User: An alanine in a target loop sits amid side chains from both chains of my antibody Fv. The target is a bacterial aminomethyltransferase C-terminal domain-containing protein.

Target: MGRQTLLKQKEAGPVKKLVGFELTEKGVPRQDYPVATAAGQPIGTVVTGLYAPSVDKYCGHAFVPPEYAAVGTPLQIIIRDKPKAAVVVKRPFYTPAYRK

Starting design: VH: EVQLQESGPSLVKPSQTLSLTCSVTGDSISLYGVSWIRKFPGNKLEYMGYIFMKRSTYYHPSLKSRISITRDTSKNQYYLQLNSVTTEDTATYYCARNNFAYWGQGTSVTVSS VL: DIVLTQSPATLSVTPGDSVSLSCRASQSVGKHLHWYQQKSHESPRLLIKYASTLESGIPSRFSGSGSGTDFTLSINSVETEDFGMYFCQQEFTSPVTFGGGTKLEIK

Structure prediction before any mutation:
Amino acid sequence: MGRQTLLKQKEAGPVKKLVGFELTEKGVPRQDYPVATAAGQPIGTVVTGLYAPSVDKYCGHAFVPPEYAAVGTPLQIIIRDKPKAAVVVKRPFYTPAYRK
Amino acid sequence: EVQLQESGPSLVKPSQTLSLTCSVTGDSISLYGVSWIRKFPGNKLEYMGYIFMKRSTYYHPSLKSRISITRDTSKNQYYLQLNSVTTEDTATYYCARNNFAYWGQGTSVTVSS
Amino acid sequence: DIVLTQSPATLSVTPGDSVSLSCRASQSVGKHLHWYQQKSHESPRLLIKYASTLESGIPSRFSGSGSGTDFTLSINSVETEDFGMYFCQQEFTSPVTFGGGTKLEIK
């Protein structure tokens, strides 16, 4: 009974999924950068950031609640105190390694 | 239990700056952000912007040139500043948290000569 | 900006009726559409999140459906406490926007 109320008071819950994302605005995502909704609700954190040559974008992985894990879901990555637009994408977002 | 309470002047003259406070009890604001929303006469709701837990902000593009959202963690308060107000800024102003699950009771502001 | 168009603007019903309120988005918002109730002299109250998930503490006579651009809030057997304003809201894309509202009033 009381646990539901406590979870609603938190900005992020304990259940999370690992998703891939691509930035759609300029920015370099780094580990532990916050992930938020368009409403500014913090929902997760960046696990890794990288440049993905196959899609020519800065990308990464993040933990987010399942409600935000569907491919195509918009996210914001907070980079140097600025919200930067991103989108959930399919993983992996690379293919160049098999060319060697 | 977490409660949010808006406060500030109920009457502001055109061209002046509107300054509002959102006071939070029952939790520390250092780990949370807040959104500001206003409701115009006629029941139109407008999302004004937010301040994130690390002080980064987002402002609605139509307000960006005249809005400022700040906080003071030692007072457990958030602040809204809206410059150069007109009669069109007459509204009830709310702060809200947790994906709009928690709203303050609102504070009515009239902009009039 | 994503425009949310709610219809009808006013819905007059008798307690016990079942009703449906419509919200249409100008472009897809997936399931990121939320419903609020605001009674006179009260703050908005979250009813439905993510199109169809009932918020804790909200009566089961409320339900939501839809995805993409077309969404419906349904109230099965309206009670006298349900009269008031209903808003939809999207957080899919910045800026966050609200619908214009539907007034549910007693006939």

How is that alanine held?

Reply: It is A39. VH S35 and VH Y47 hydrogen-bond to its backbone, while VH Y50, VH F100 and VL V96 press against it. All structures and outcomes here are computed predictions, with no binding measured. Numbering is sequential along each chain, and residues without a VH or VL label are the target's.

User: VH T57 grazes D81 and P83. Does VH T57N make the binder stick better?

Reply: No, predicted binding is far worse. The variant has no reliable placement on the target, and such faint original contacts don't explain why.

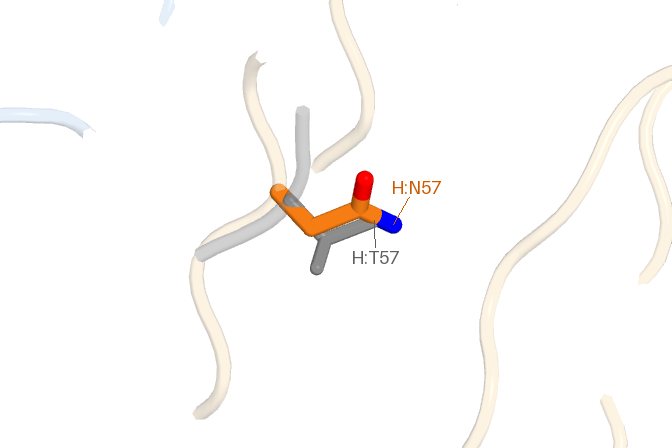
VH T57N is overlaid on the earlier pose, with the old side chain gray, the new one orange and no target residue (blue in other close-ups) near enough to draw. Each close-up shows one of several predicted models, with close polar atoms joined by dashes; the description keeps to bonds found in a majority of the models.

User: VH F100 rests against A39. Judge VH F100W: does binding drop?

Reply: Yes, it is predicted to drop sharply. No dependable pose emerges; the larger indole may not fit beside A39.

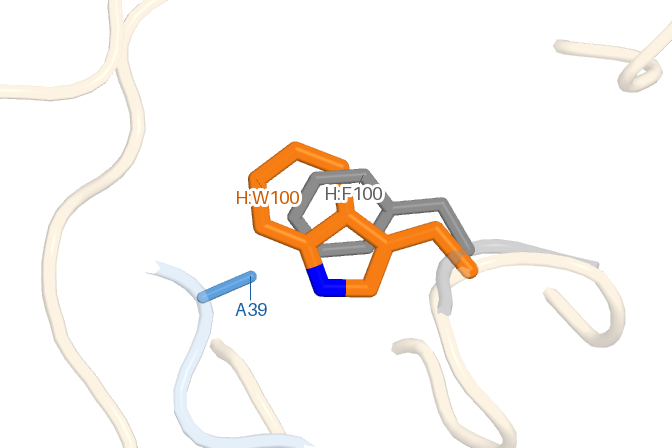
VH F100W is overlaid on the earlier pose beside target A39.

User: I'm thinking about VH T57D, back at the fringe of D81 and P83. Worth it?

Reply: Probably not; binding is predicted to fall steeply, with no clear pose. D81 could repel aspartate, but neutral asparagine also fails, suggesting that threonine's branched shape supports its own loop.

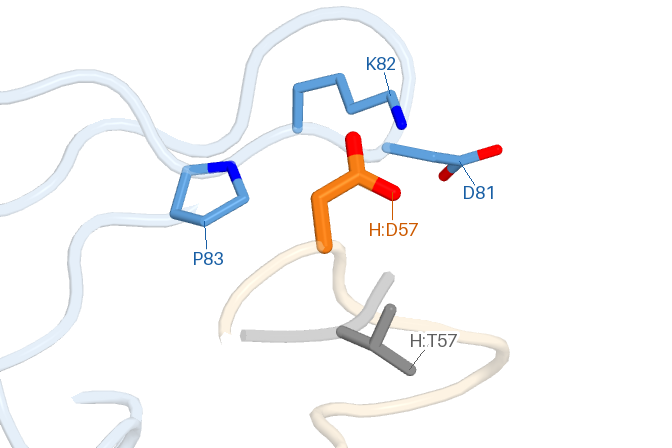
VH T57D is overlaid on the earlier pose near target D81, K82 and P83.

User: VH S35 bonds to the A39 backbone, VH N98 brushes E11 and Q41, and VH Y102 has no lasting contact. Is VH S35D + VH N98I + VH Y102V beneficial?

Reply: No, it is modelled as strongly detrimental, leaving the pose unresolved. Burying a charge near A39 may be costly, though no substitution is tested alone.

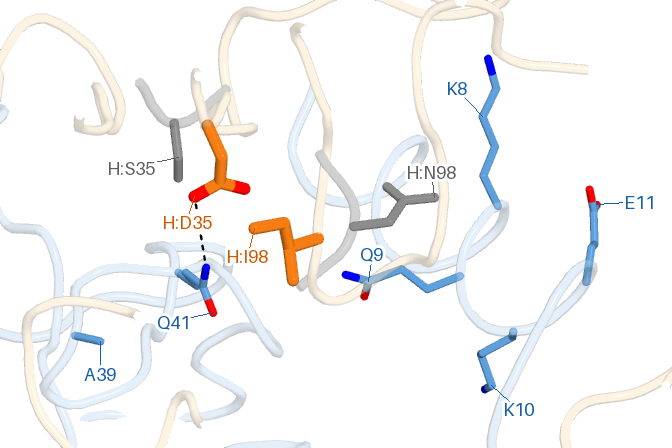
VH N98I and VH S35D appear with target residues including E11, A39 and Q41.

User: VL Y50 lies against E67 and Y68, hydrogen-bonding to the latter. Tell me whether VL Y50D gains or loses affinity.

Reply: It loses much of its predicted affinity, and its placement is uncertain. Aspartate removes the ring and probably brings negative charge close to E67.

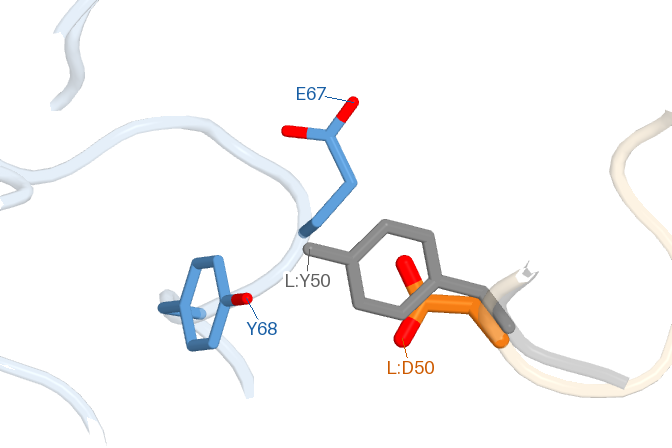
VL Y50D is overlaid on the earlier pose beside target E67 and Y68.

User: VH Y50 covers A39 and G40 and, like VL S94, hydrogen-bonds to Q76. VH N98 skims E11 and Q41. Does VH Y50D + VH N98Y + VL S94K improve binding?

Reply: No, it makes predicted binding much worse, with no trustworthy pose. Uncovering the A39 loop and disturbing the Q76 bonds are plausible causes that this step cannot separate.

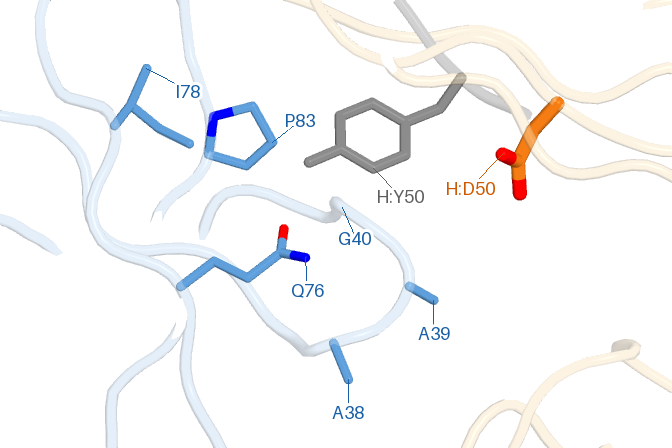
VH Y50D appears with target residues including A39, G40 and Q76.

User: Judge VH Y50E + VH Y58D + VL F92W, which replaces that same tyrosine, another grazing P83, and a phenylalanine against T73 and P74. Does binding drop?

Reply: Yes, computed binding drops heavily, and no pose is convincing. The added acids may suit this rather nonpolar patch poorly, or tryptophan may crowd P74.

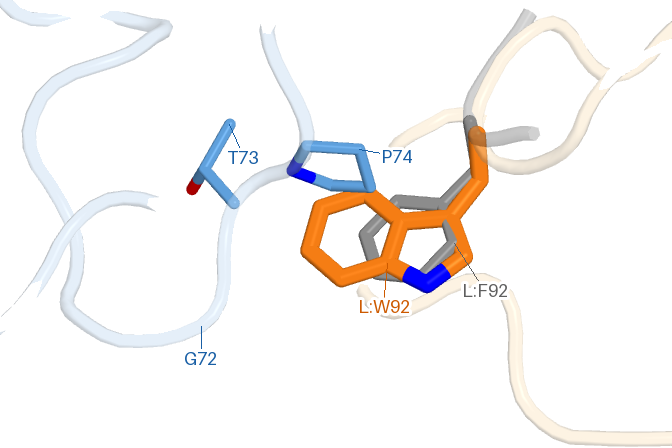
VL F92W is overlaid on the earlier pose near target G72, T73 and P74.

User: Is VH G33K + VL Y50N + VL S56A worth it? Of these, only VL Y50 has steady contacts, with E67 and Y68.

Reply: Probably not; a large loss is predicted, without a settled pose. As with VL Y50D, the missing ring may matter, but the other substitutions could contribute.

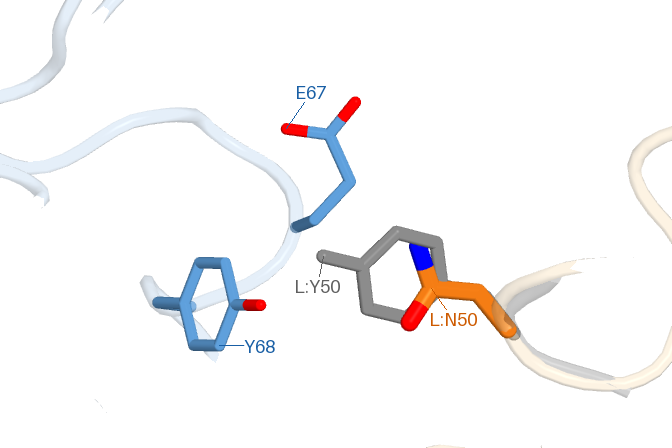
VL Y50N is overlaid on the earlier pose beside target E67 and Y68.

User: Can VH Y50S alone, replacing the ring by A39, G40 and Q76, be regarded as beneficial?

Reply: No, it is predicted to be highly detrimental, and the pose is undefined. Serine keeps a hydroxyl but is probably too short to cover the loop or reach Q76. The starting design remains the running best.

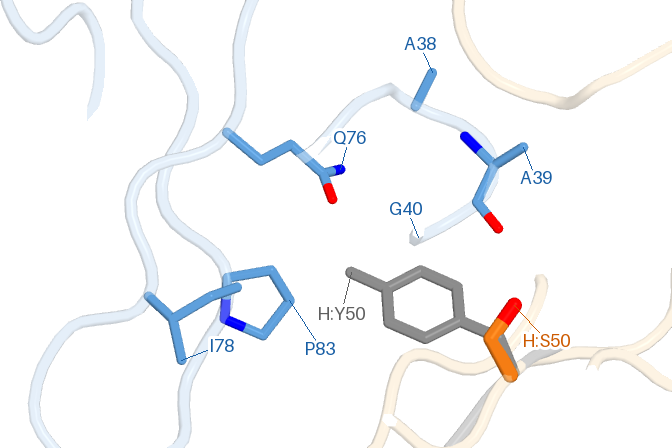
VH Y50S is overlaid on the earlier pose near target A39, G40 and Q76.

User: VL H32 leans on Y68. Tell me whether VL H32L gains or loses affinity.

Reply: It gains a great deal of predicted affinity and becomes the running best. Leucine meets both E67 and Y68, and VL S94 adds a hydrogen bond to the A38 backbone. A nonpolar side chain probably fits the tyrosine ring and glutamate's carbon stem better than histidine does.

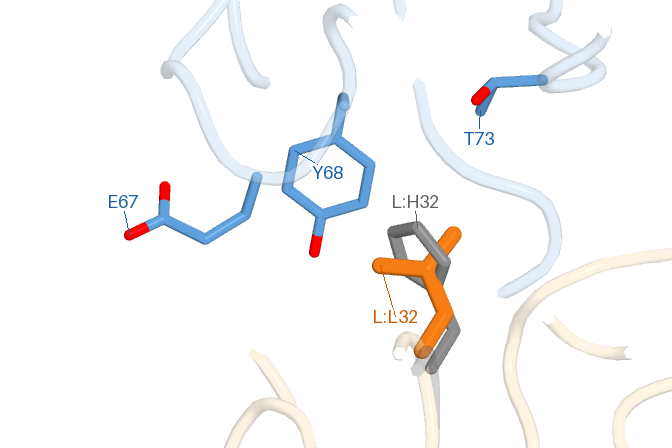
VL H32L appears with target E67, Y68 and T73.

User: In that design, VH S56 touches D81, VL E91 contacts and hydrogen-bonds to Y68, and VL F92 covers T73 and P74. Does VH S56N + VL E91I + VL F92I bind better?

Reply: No, modelled binding is far worse. VH N56 bonds to Q76 and meets P83, but VL I91 only grazes Y68 and VL I92 keeps just P74. A bond to the A39 backbone passes from VH Y47 to VH N98. The weakened VL contacts may outweigh the gains.

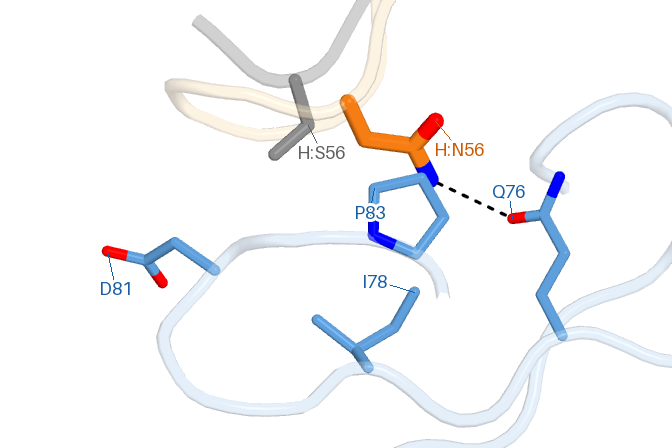
VH S56N appears near target Q76, I78, D81 and P83, with the old binder overlaid on the new pose.

User: VH G33 has no stable contact, VH Y50 meets A39, G40 and Q76, and VL S94 bonds to A38 and Q76. Judge VH G33Y + VH Y50M + VL S94Q: does binding drop?

Reply: Yes, predicted binding drops. The pose shifts, with VH Y33 lying along G40, Q41 and P42, VH M50 keeping only G40, and VL Q94 holding A38 but not Q76. The new packing apparently fails to repay the losses.

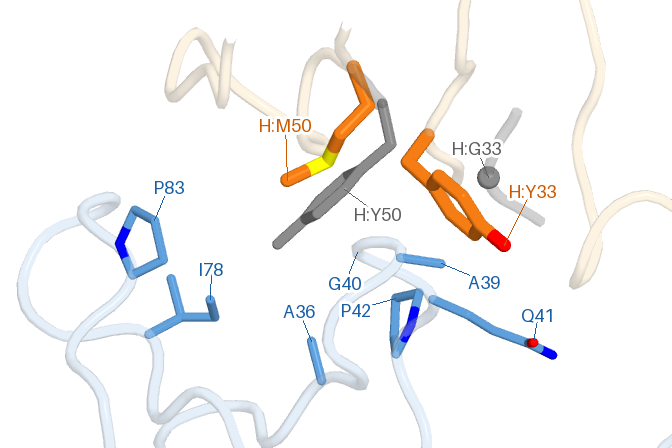
VH Y50M and VH G33Y appear with target residues including A39, G40, Q41 and P42.

User: I'm thinking about VH N99D + VL G30Q + VL S94A. The asparagine brushes Q41 and Y68, the glycine has no steady partner, and the serine bonds to A38 and Q76. Worth it?

Reply: Probably, yes. A gain is predicted, so these join VL H32L in the running best. In a shifted pose, VL Q30 hydrogen-bonds to T73 and the V71 backbone, VH D99 rests on Q41, and VL A94 on A38. VH N98 gains backbone bonds to A39 and G40. Together these may outweigh losing the serine's bonds and those from VH Y47 to A39 and VH Y50 to Q76.

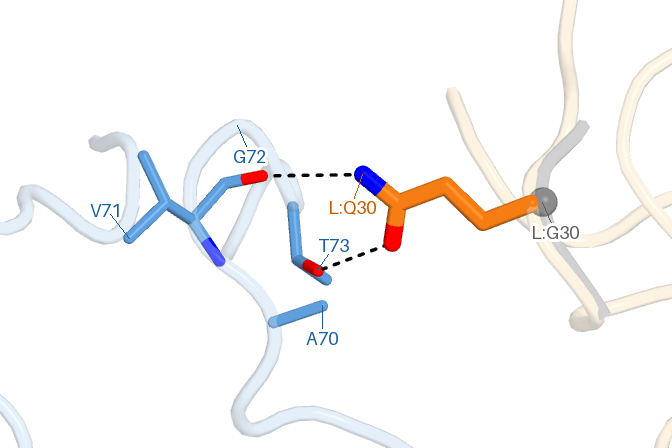
VL G30Q appears with target A70, V71, G72 and T73.

User: VH D99 now meets Q41, VL L32 covers E67 and Y68, and VL E91 bonds to Y68. Is VH D99P + VL L32I + VL E91S beneficial?

Reply: No, it is expected to be severely detrimental, with no credible pose. Proline may distort its loop, or the VL substitutions may loosen the fit around Y68.

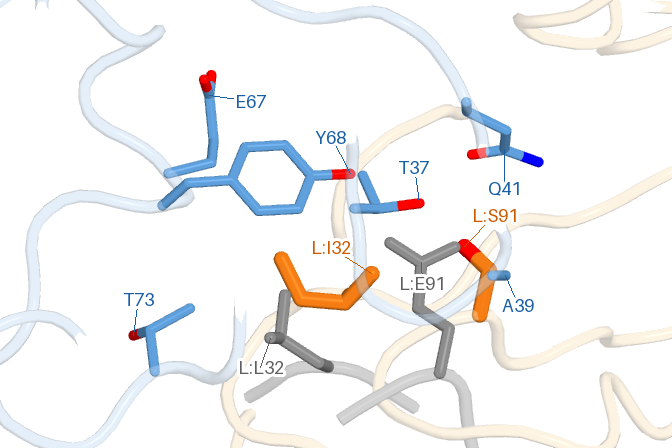
VL L32I and VL E91S appear with target residues including Q41, E67 and Y68.

User: VH F52 contacts P34, P42 and I78, and VH S56 bonds to the D81 backbone. VH N98 bonds to A39 and G40 and touches Q41. Does VH F52L + VH S56A + VH N98S gain or lose affinity?

Reply: It gains predicted affinity and becomes the running best. VH L52 keeps P42 and I78, VH A56 sits against D81 and P83, and VH S98 retains the A39 bond but not the G40 one. VH S35 and VH Y47 regain their bonds to the A39 backbone. Smaller side chains may let that loop seat more closely, though none can be credited alone.

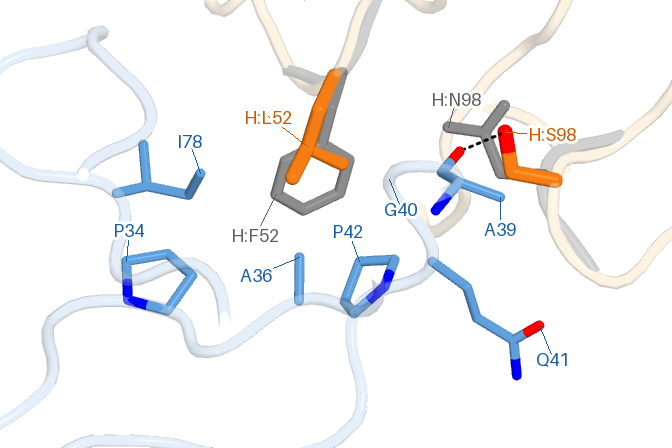
VH N98S and VH F52L appear with target residues including A39, G40, P42 and I78.

User: Which design is best overall?

Reply: The one carrying VH F52L + VH S56A + VH N98S + VH N99D + VL G30Q + VL H32L + VL S94A. It has a confidently modelled interface and is predicted to bind far better than the start.

Final design: VH: EVQLQESGPSLVKPSQTLSLTCSVTGDSISLYGVSWIRKFPGNKLEYMGYILMKRATYYHPSLKSRISITRDTSKNQYYLQLNSVTTEDTATYYCARSDFAYWGQGTSVTVSS VL: DIVLTQSPATLSVTPGDSVSLSCRASQSVQKLLHWYQQKSHESPRLLIKYASTLESGIPSRFSGSGSGTDFTLSINSVETEDFGMYFCQQEFTAPVTFGGGTKLEIK

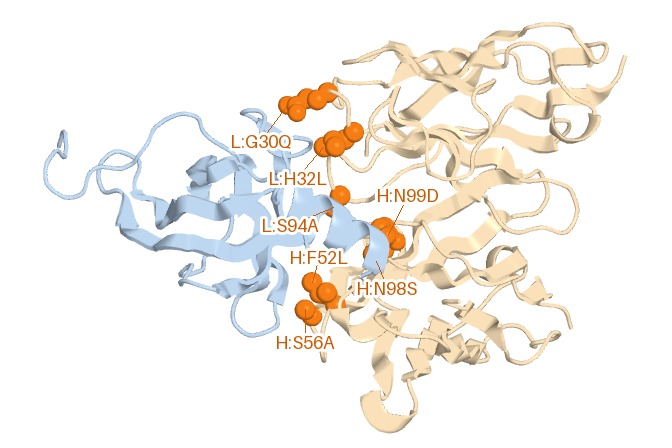
The final complex shows the target in pale blue, the binder in pale orange and the changed side chains as orange spheres.

User: What does this target want from a binder?

Reply: The predictions favor a snug enclosure of A39, with hydroxyls at VH S35, VH Y47 and VH S98 bonding to its backbone and rings at VH Y50 and VH F100 alongside. Around Y68, they favor nonpolar VL L32, the only gain traced to a single substitution, with aromatic VL Y50 and hydrogen-bonding VL E91. Polar VL Q30 reaching T73, VH D99 by Q41, and compact nonpolar VH L52, VH A56 and VL A94 are supported only in combination.

They argue against replacing VH T57 with asparagine or aspartate, enlarging VH F100 to tryptophan, or trading VH Y50 or VL Y50 for a short polar or acidic side chain.